An arginine on a β-strand of the target, a Trm112 family protein from the TACK group, lay between a glutamate and a phenylalanine and met the nanobody binder through a salt bridge and a hydrogen bond. All structures were modeled, so every effect on binding described here is a prediction, not a measurement.

Target sequence: MKYPTVDIIACPTCKYYPLNLKVFRETKVRAPSVTRKPFCEIFCALHNKYVIELTHIDCEECLTHDIVWGILCCPNCKEYYPIILGVPIMYPPYLRQNLRIKALLNIFTRKFRLDLANILCNT

Starting nanobody: DVQLVESGGGLVQPGGSLRLSCAASGRSISGENVGWFRQAPGKEREFVVAILGRDFKLDAVSLEGRFTISRDNAKNTVYLQINSLRPEDTAVYYCASEGEDGFGNTEEPEGYDYWGQGTLVTVSS

Structure prediction before any mutation:
Amino acid sequence: MKYPTVDIIACPTCKYYPLNLKVFRETKVRAPSVTRKPFCEIFCALHNKYVIELTHIDCEECLTHDIVWGILCCPNCKEYYPIILGVPIMYPPYLRQNLRIKALLNIFTRKFRLDLANILCNT
Amino acid sequence: DVQLVESGGGLVQPGGSLRLSCAASGRSISGENVGWFRQAPGKEREFVVAILGRDFKLDAVSLEGRFTISRDNAKNTVYLQINSLRPEDTAVYYCASEGEDGFGNTEEPEGYDYWGQGTLVTVSS
Repeated sequence: MKYPTVDIIACPTCKYYPLNLKVFRETKVRAPSVTRKPFCEIFCALHNKYVIELTHIDCEECLTHDIVWGILCCPNCKEYYPIILGVPIMYPPYLRQNLRIKALLNIFTRKFRLDLANILCNT
Repeated sequence: DVQLVESGGGLVQPGGSLRLSCAASGRSISGENVGWFRQAPGKEREFVVAILGRDFKLDAVSLEGRFTISRDNAKNTVYLQINSLRPEDTAVYYCASEGEDGFGNTEEPEGYDYWGQGTLVTVSS
């Protein structure tokens, strides 16, 4: 997942924007050329600030990051959405009863304590 | 690859405090999951606290928040602050780094590829 993904997503449960990003692991990759700066329209997740509040923006540096593990937290409804091997699992709680979705979430809970997500998103 | 060296262990009185250091060499650990474990005589190695990614901290619930992890990236060093020391805290304390990303549980020894030699903490009874 790239940091700019946060600019274009809202909470799938309550539609609040923007989500809070917590990064547990990332890798460096070769960034593509950036033809527009700022790359994000509204929210810069790298600096955790709205674009209009930024004085300096390095979108080429931003795009060298590839998020492997993390959590997206909704500050409104307190729901969490794990990032697993670069893929954000954007399913509201009522869809998590599905065995395939449970299997994906088990990858995260086997690596990280599930209550960690509740601690990080409820504080 | 990476070498981890713990220091700061010793004999302390109950209610005291101690700060352990884990100095890393050979590679930067600034983006890695780093954990502290301990092993009391005759017991299995148990999870104490970890720092995930940049600054996300995870501690063992049974330790009541007495153990605090921190990271100094400029020194390539991770610290363990131990407060309100009790006799049951007597153990060898180990620093561990995940190294390469994997599927191992971050609260279990198998989640970590690199280990220090340990430093002994003794709390007088």

Residues are numbered sequentially along each chain, not by an antibody scheme. The starting binder's CDR2 lay against target F24, F112 and R113, while its CDR3 reached R25, W69 and K111. Every swap was made in the binder, and each candidate was compared with the reference, the best design up to that point.

## Candidate 1: positions 31 and 102

G31->L in CDR1 with G102->I in CDR3 was predicted to improve binding. G31 had only grazed target R25, whereas leucine made a backbone hydrogen bond to it and rested against E26. I102 kept the backbone bond to target K111, added one to W69, and contacted R25 and V68. Both side chains probably covered surface that glycine had left bare. The pair entered the reference.

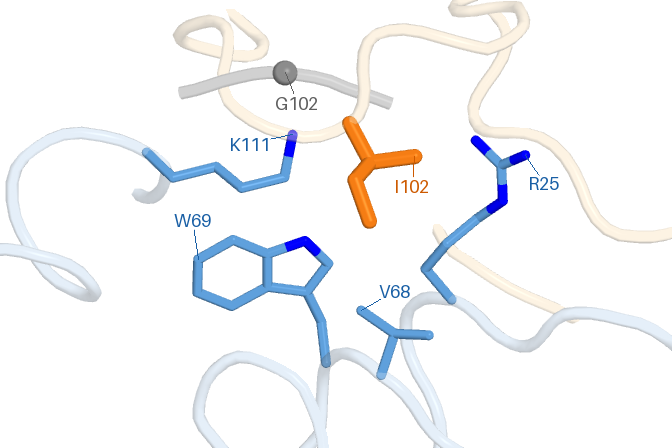
G102->I near target R25, V68, W69 and K111, with the old side chain in gray, the new one in orange and target residues in blue. Throughout, dashed lines are the polar contacts of just the one model drawn; the description keeps to bonds found in a majority of the models.

## Candidate 2: positions 33 and 58

The calculation strongly disfavored N33->D in CDR1 with L58->P in CDR2. Aspartate, like asparagine, made only marginal contact, while proline gave up leucine's packing against target R113. Binder E32, G99 and I102 also lost interactions with target R25, suggesting a wider disturbance.

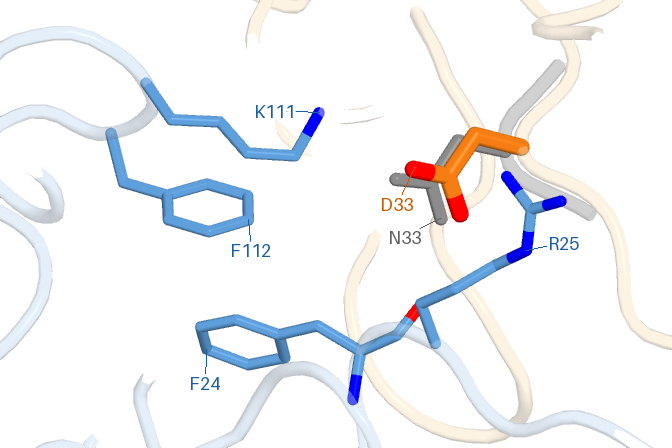
N33->D beside target F24, R25, K111 and F112.

## Candidate 3: positions 58 and 99

With L58->Q and the CDR3 swap G99->Y, predicted binding was much weaker. Polar glutamine only brushed target R113, and tyrosine added nothing to glycine's backbone bond with R25. Binder I102 also lost its hold on target R25 and V68.

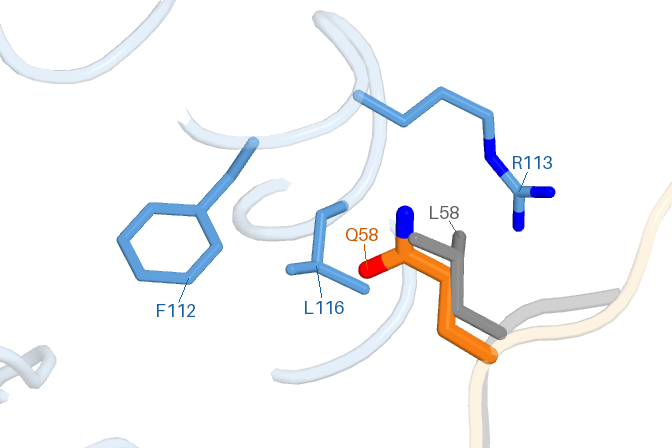
L58->Q near target F112, R113 and L116.

## Candidate 4: positions 103 and 106

The CDR3 swaps F103->T and T106->V were together predicted to be beneficial. T103 largely relinquished phenylalanine's contact with target L85. V106 lost threonine's side-chain hydrogen bond to target K111 but kept the backbone pairing and the packing against K111 and F112. Valine may suit those nonpolar surfaces, although the contacts alone did not explain the gain. Both swaps were carried forward.

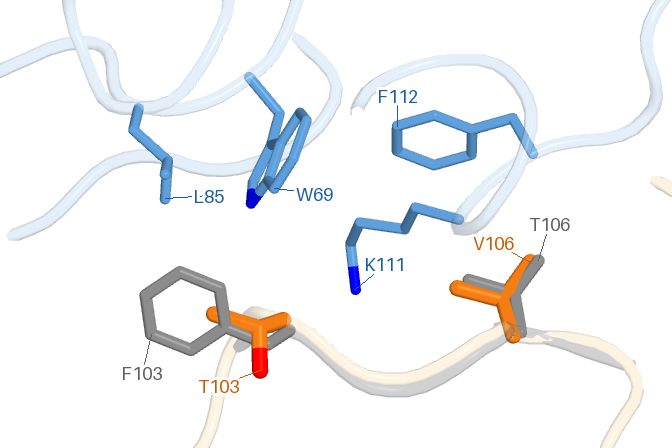
T106->V and F103->T with target W69, L85, K111 and F112.

## Candidate 5: positions 33 and 102

N33->K with I102->V was far inferior by the score, and the complex could not be modeled reliably. Lysine might have been repelled by nearby target R25 and K111, and valine offered less surface than isoleucine, but neither explanation could be checked.

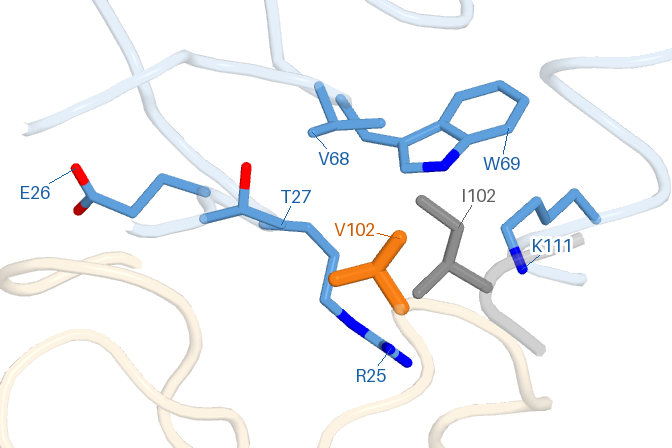
I102->V near target R25, V68, W69 and K111.

## Candidate 6: position 31

L31->Y alone was predicted to impair binding. Tyrosine preserved leucine's contacts with target R25, E26 and K28 and also reached H65. The contacts therefore did not account for the loss; the rigid ring may have fitted less comfortably than leucine.

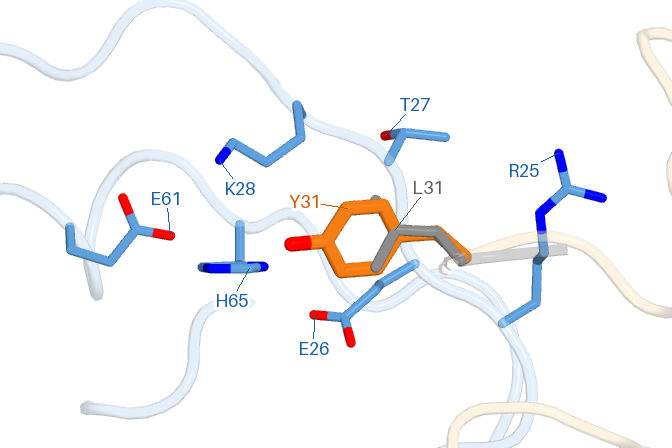
L31->Y with target R25, E26, K28 and H65.

## Candidate 7: positions 58 and 103

L58->S with T103->E was disfavored by the calculation. Serine lost the packing against target R113, and neighboring binder D59 lost its backbone bond to the same residue. E103 gained contact with target L85, though a carboxylate is a poor chemical match for leucine.

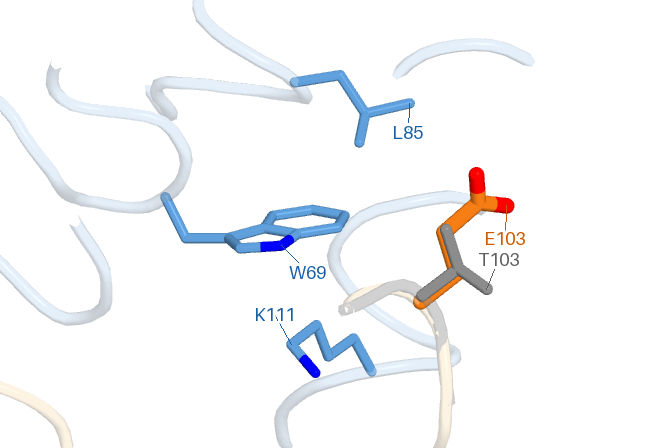
T103->E near target W69, L85 and K111.

## Candidate 8: positions 56 and 104

Predicted binding was weaker after F56->W in CDR2 and G104->S in CDR3. Tryptophan kept phenylalanine's contacts with target K22, F24 and L120 but lost V23, and serine simply retained the backbone bond to K111. Neither larger side chain found a new partner.

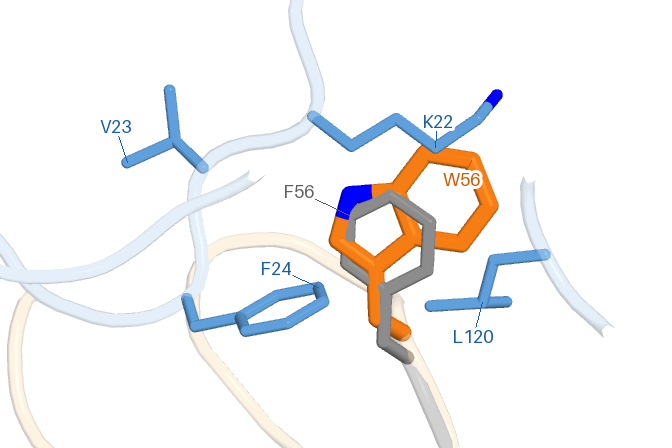
F56->W against target K22, V23, F24 and L120.

## Candidate 9: positions 52 and 53

The CDR2 swaps L52->E and G53->Q were predicted to be highly deleterious, and the binder's placement became uncertain. In the reference, L52 lay against target F24 and F112, and G53 paired with the backbone of F24. A charge between aromatic rings or bulk at that close approach could each have been responsible.

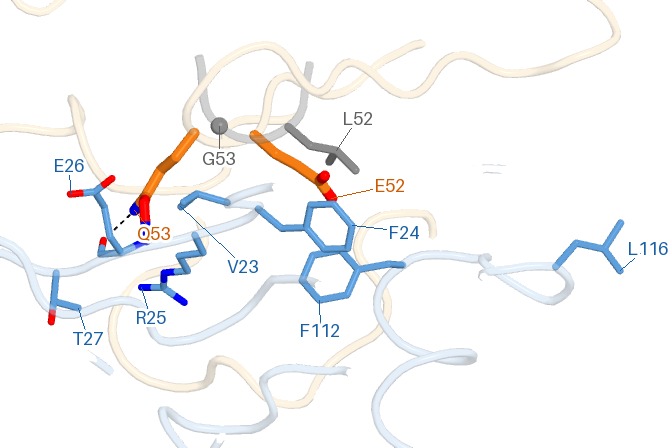
G53->Q and L52->E near target F24, R25 and F112.

## Candidate 10: position 53

G53->P by itself was predicted to impair binding severely. Proline touched target F24 and R25, but the backbone bond to F24 disappeared, as did the contact between binder L52 and target F112. This close approach to the strand probably needed glycine's small size and flexibility.

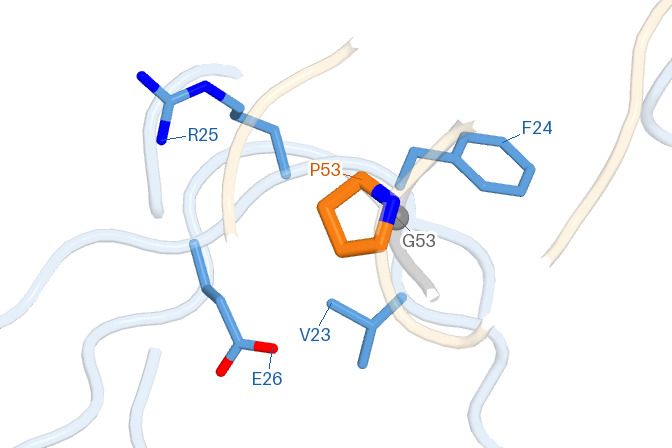
G53->P beside target V23, F24, R25 and E26.

## Candidate 11: position 33

The single swap N33->I was favored by the calculation. Where asparagine had made only glancing contacts, isoleucine settled against target R25 and F112, plausibly filling a nonpolar gap between the arginine's stem and the ring. Binder L31 also gained backbone pairing with target E26 and contact with H65, while binder I102 reached target L85. This candidate became the reference.

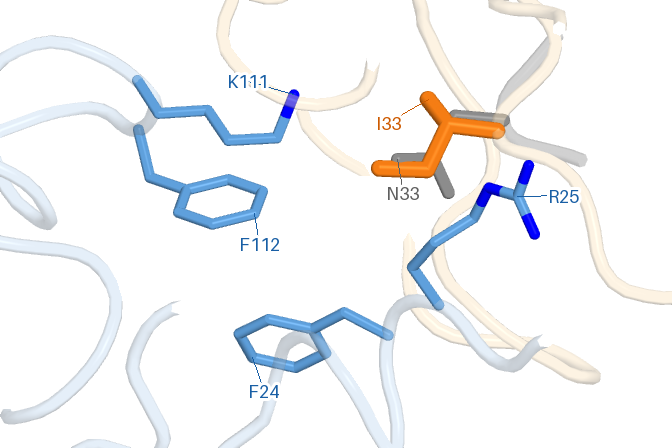
N33->I among target F24, R25, K111 and F112.

## Candidate 12: positions 31 and 52

L31->Q with L52->W made predicted binding much weaker. Glutamine lost the backbone pairing with target E26 and the contacts with T27, K28 and H65. Tryptophan met the same target rings as leucine, F24 and F112, and its bulk may explain why binder I33 parted from target R25.

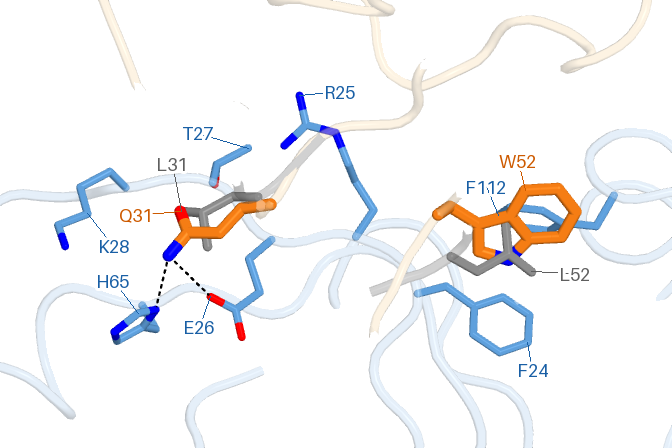
L31->Q and L52->W with target F24, E26, H65 and F112.

## Candidate 13: positions 53 and 106

G53->V with V106->H was strongly disfavored by the calculation. V53 kept the backbone bond to target F24 and touched V23 through E26, contacts that may have reflected crowding. H106 added a hydrogen bond to the backbone of target K111 but lost valine's packing against that residue.

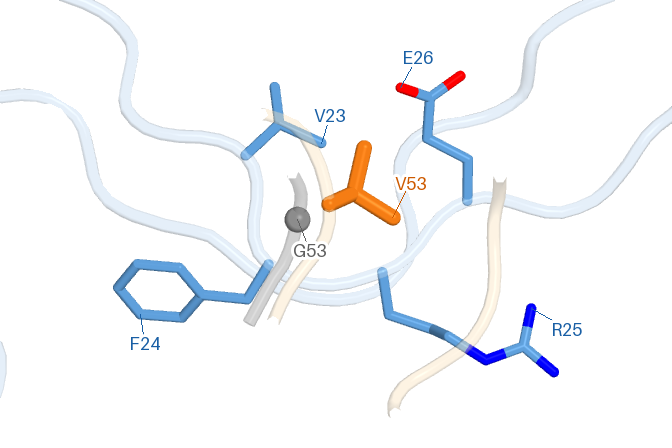
G53->V along target V23, F24, R25 and E26.

## Candidate 14: positions 31 and 106

Introducing L31->W and V106->F gave a candidate that was inferior by the score. Both positions kept their backbone bonds, but W31 lost contact with target T27 and K28, and F106 no longer packed against K111. The aromatic rings apparently fitted less closely than the branched side chains.

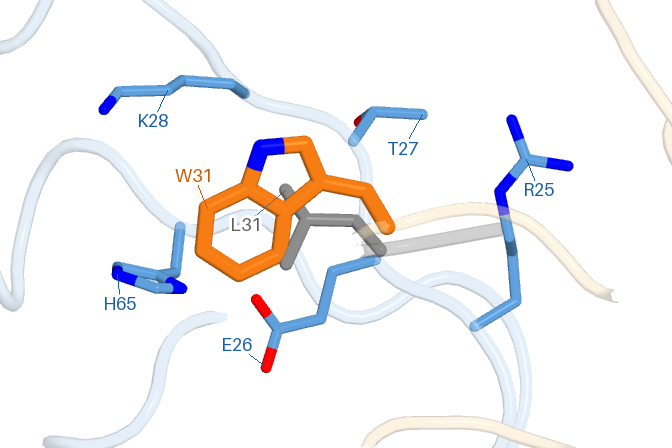
L31->W near target R25, E26, T27, K28 and H65.

## Candidate 15: positions 54 and 99

R54->W in CDR2 with G99->I was predicted to be deleterious. Arginine had only skimmed target V23, whereas tryptophan hydrogen-bonded to Y3 and lay against Y3, L21, K22 and V23. I99 kept the backbone bond to target R25, and binder L31 lost contact with target H65. Tryptophan's gains left the outcome unexplained, so the cost may have come from position 99.

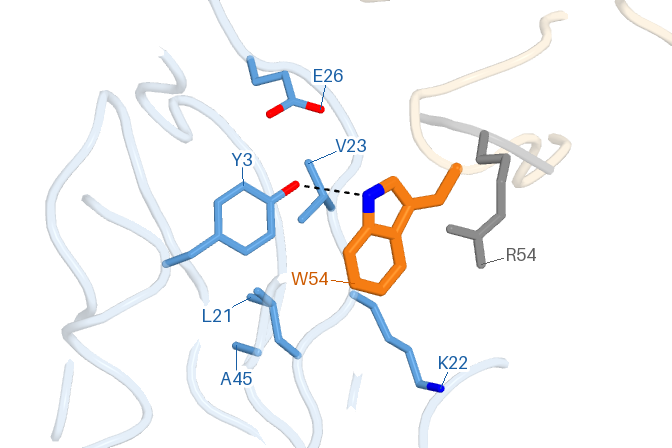
R54->W with target Y3, L21, K22 and V23.

## Candidate 16: positions 53 and 104

G53->R with G104->N was predicted to impair binding greatly, and no dependable binding mode emerged. The two glycines had made backbone bonds to target F24 and K111, respectively. Arginine probably did not fit at position 53, although asparagine's share was unknown.

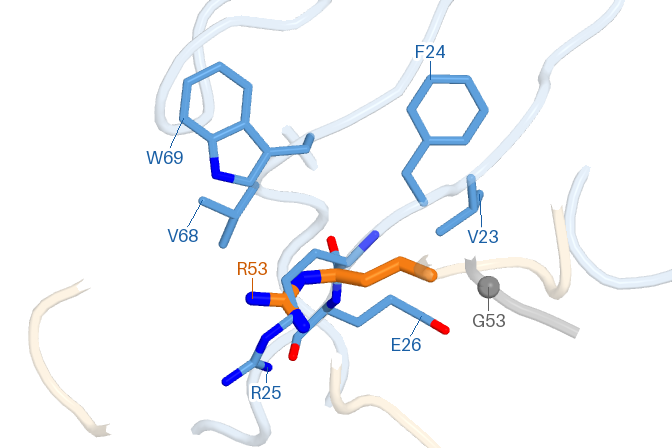
G53->R, overlaid on the earlier design's pose, near target F24, R25 and E26.

## Candidate 17: positions 58 and 103

L58->I with T103->I was predicted to be neutral. I58 traded contact with target R113 for F112 and L116, and I103 remained as peripheral as threonine. Preserving a branched nonpolar side chain at position 58 may have been enough. The reference was unchanged.

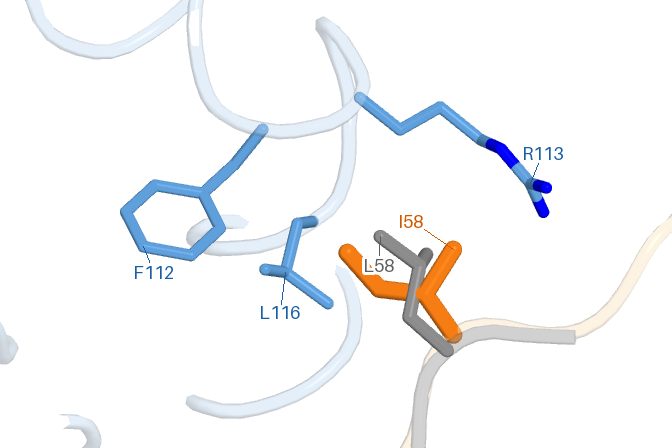
L58->I near target F112, R113 and L116.

## Candidate 18: positions 31 and 102

The calculation disfavored L31->N with I102->G. Asparagine held on to target E26 alone, and glycine kept its backbone bonds but lost the packing against V68 and L85. Binder R27 also came close to the like-charged target R25. New contacts from binder T103 to target W69 and L85 apparently did not compensate.

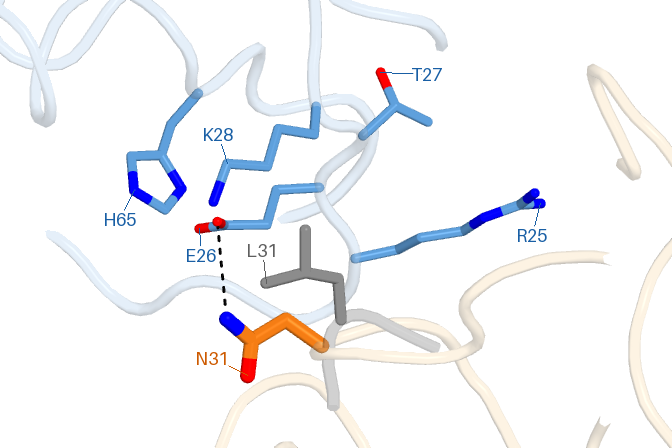
L31->N beside target R25, E26, T27, K28 and H65.

## Final design

Candidate 11 was the best overall, with a confidently modeled interface and much stronger predicted binding than the start. It carried G31->L, N33->I, G102->I, F103->T and T106->V.

Final sequence: DVQLVESGGGLVQPGGSLRLSCAASGRSISLEIVGWFRQAPGKEREFVVAILGRDFKLDAVSLEGRFTISRDNAKNTVYLQINSLRPEDTAVYYCASEGEDITGNVEEPEGYDYWGQGTLVTVSS

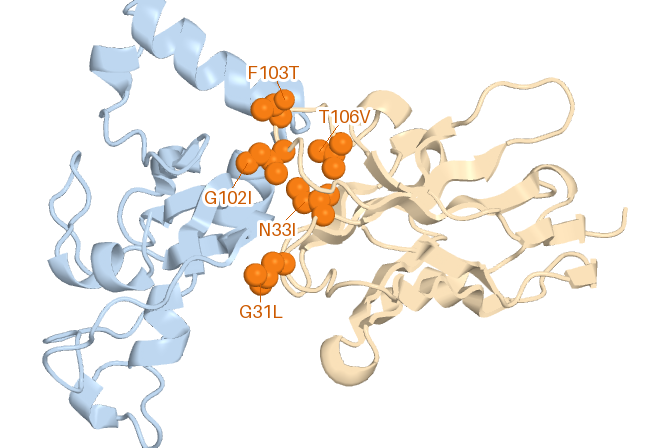
The final complex, with the target in pale blue, the binder in pale orange and the side chains changed from the start as orange spheres.

## What the target wants from a binder

The predictions favored backbone hydrogen bonds surrounded by branched nonpolar side chains. Binder L31, G53 and V106 paired with the backbones of target E26, F24 and K111, while binder E98 formed salt bridges with target R25 and K111, and binder E107 with target R113.

Single swaps gave the firmest preferences: isoleucine at binder position 33 against target R25 and F112, leucine over tyrosine at 31, and glycine over proline at 53. Paired swaps supported I102 against target V68 and L85, V106 against K111 and F112, L52 and F56 against F24, and leucine or isoleucine at 58. Position 103 did not appear to need a large side chain.

The calculation disfavored every candidate that replaced binder G53, G99 or G104, put a charge at 33, placed proline or a polar residue at 58, or introduced an aromatic ring at 31, 52 or 106, although most of these swaps had a partner that could have contributed. Additional contacts alone did not ensure stronger predicted binding.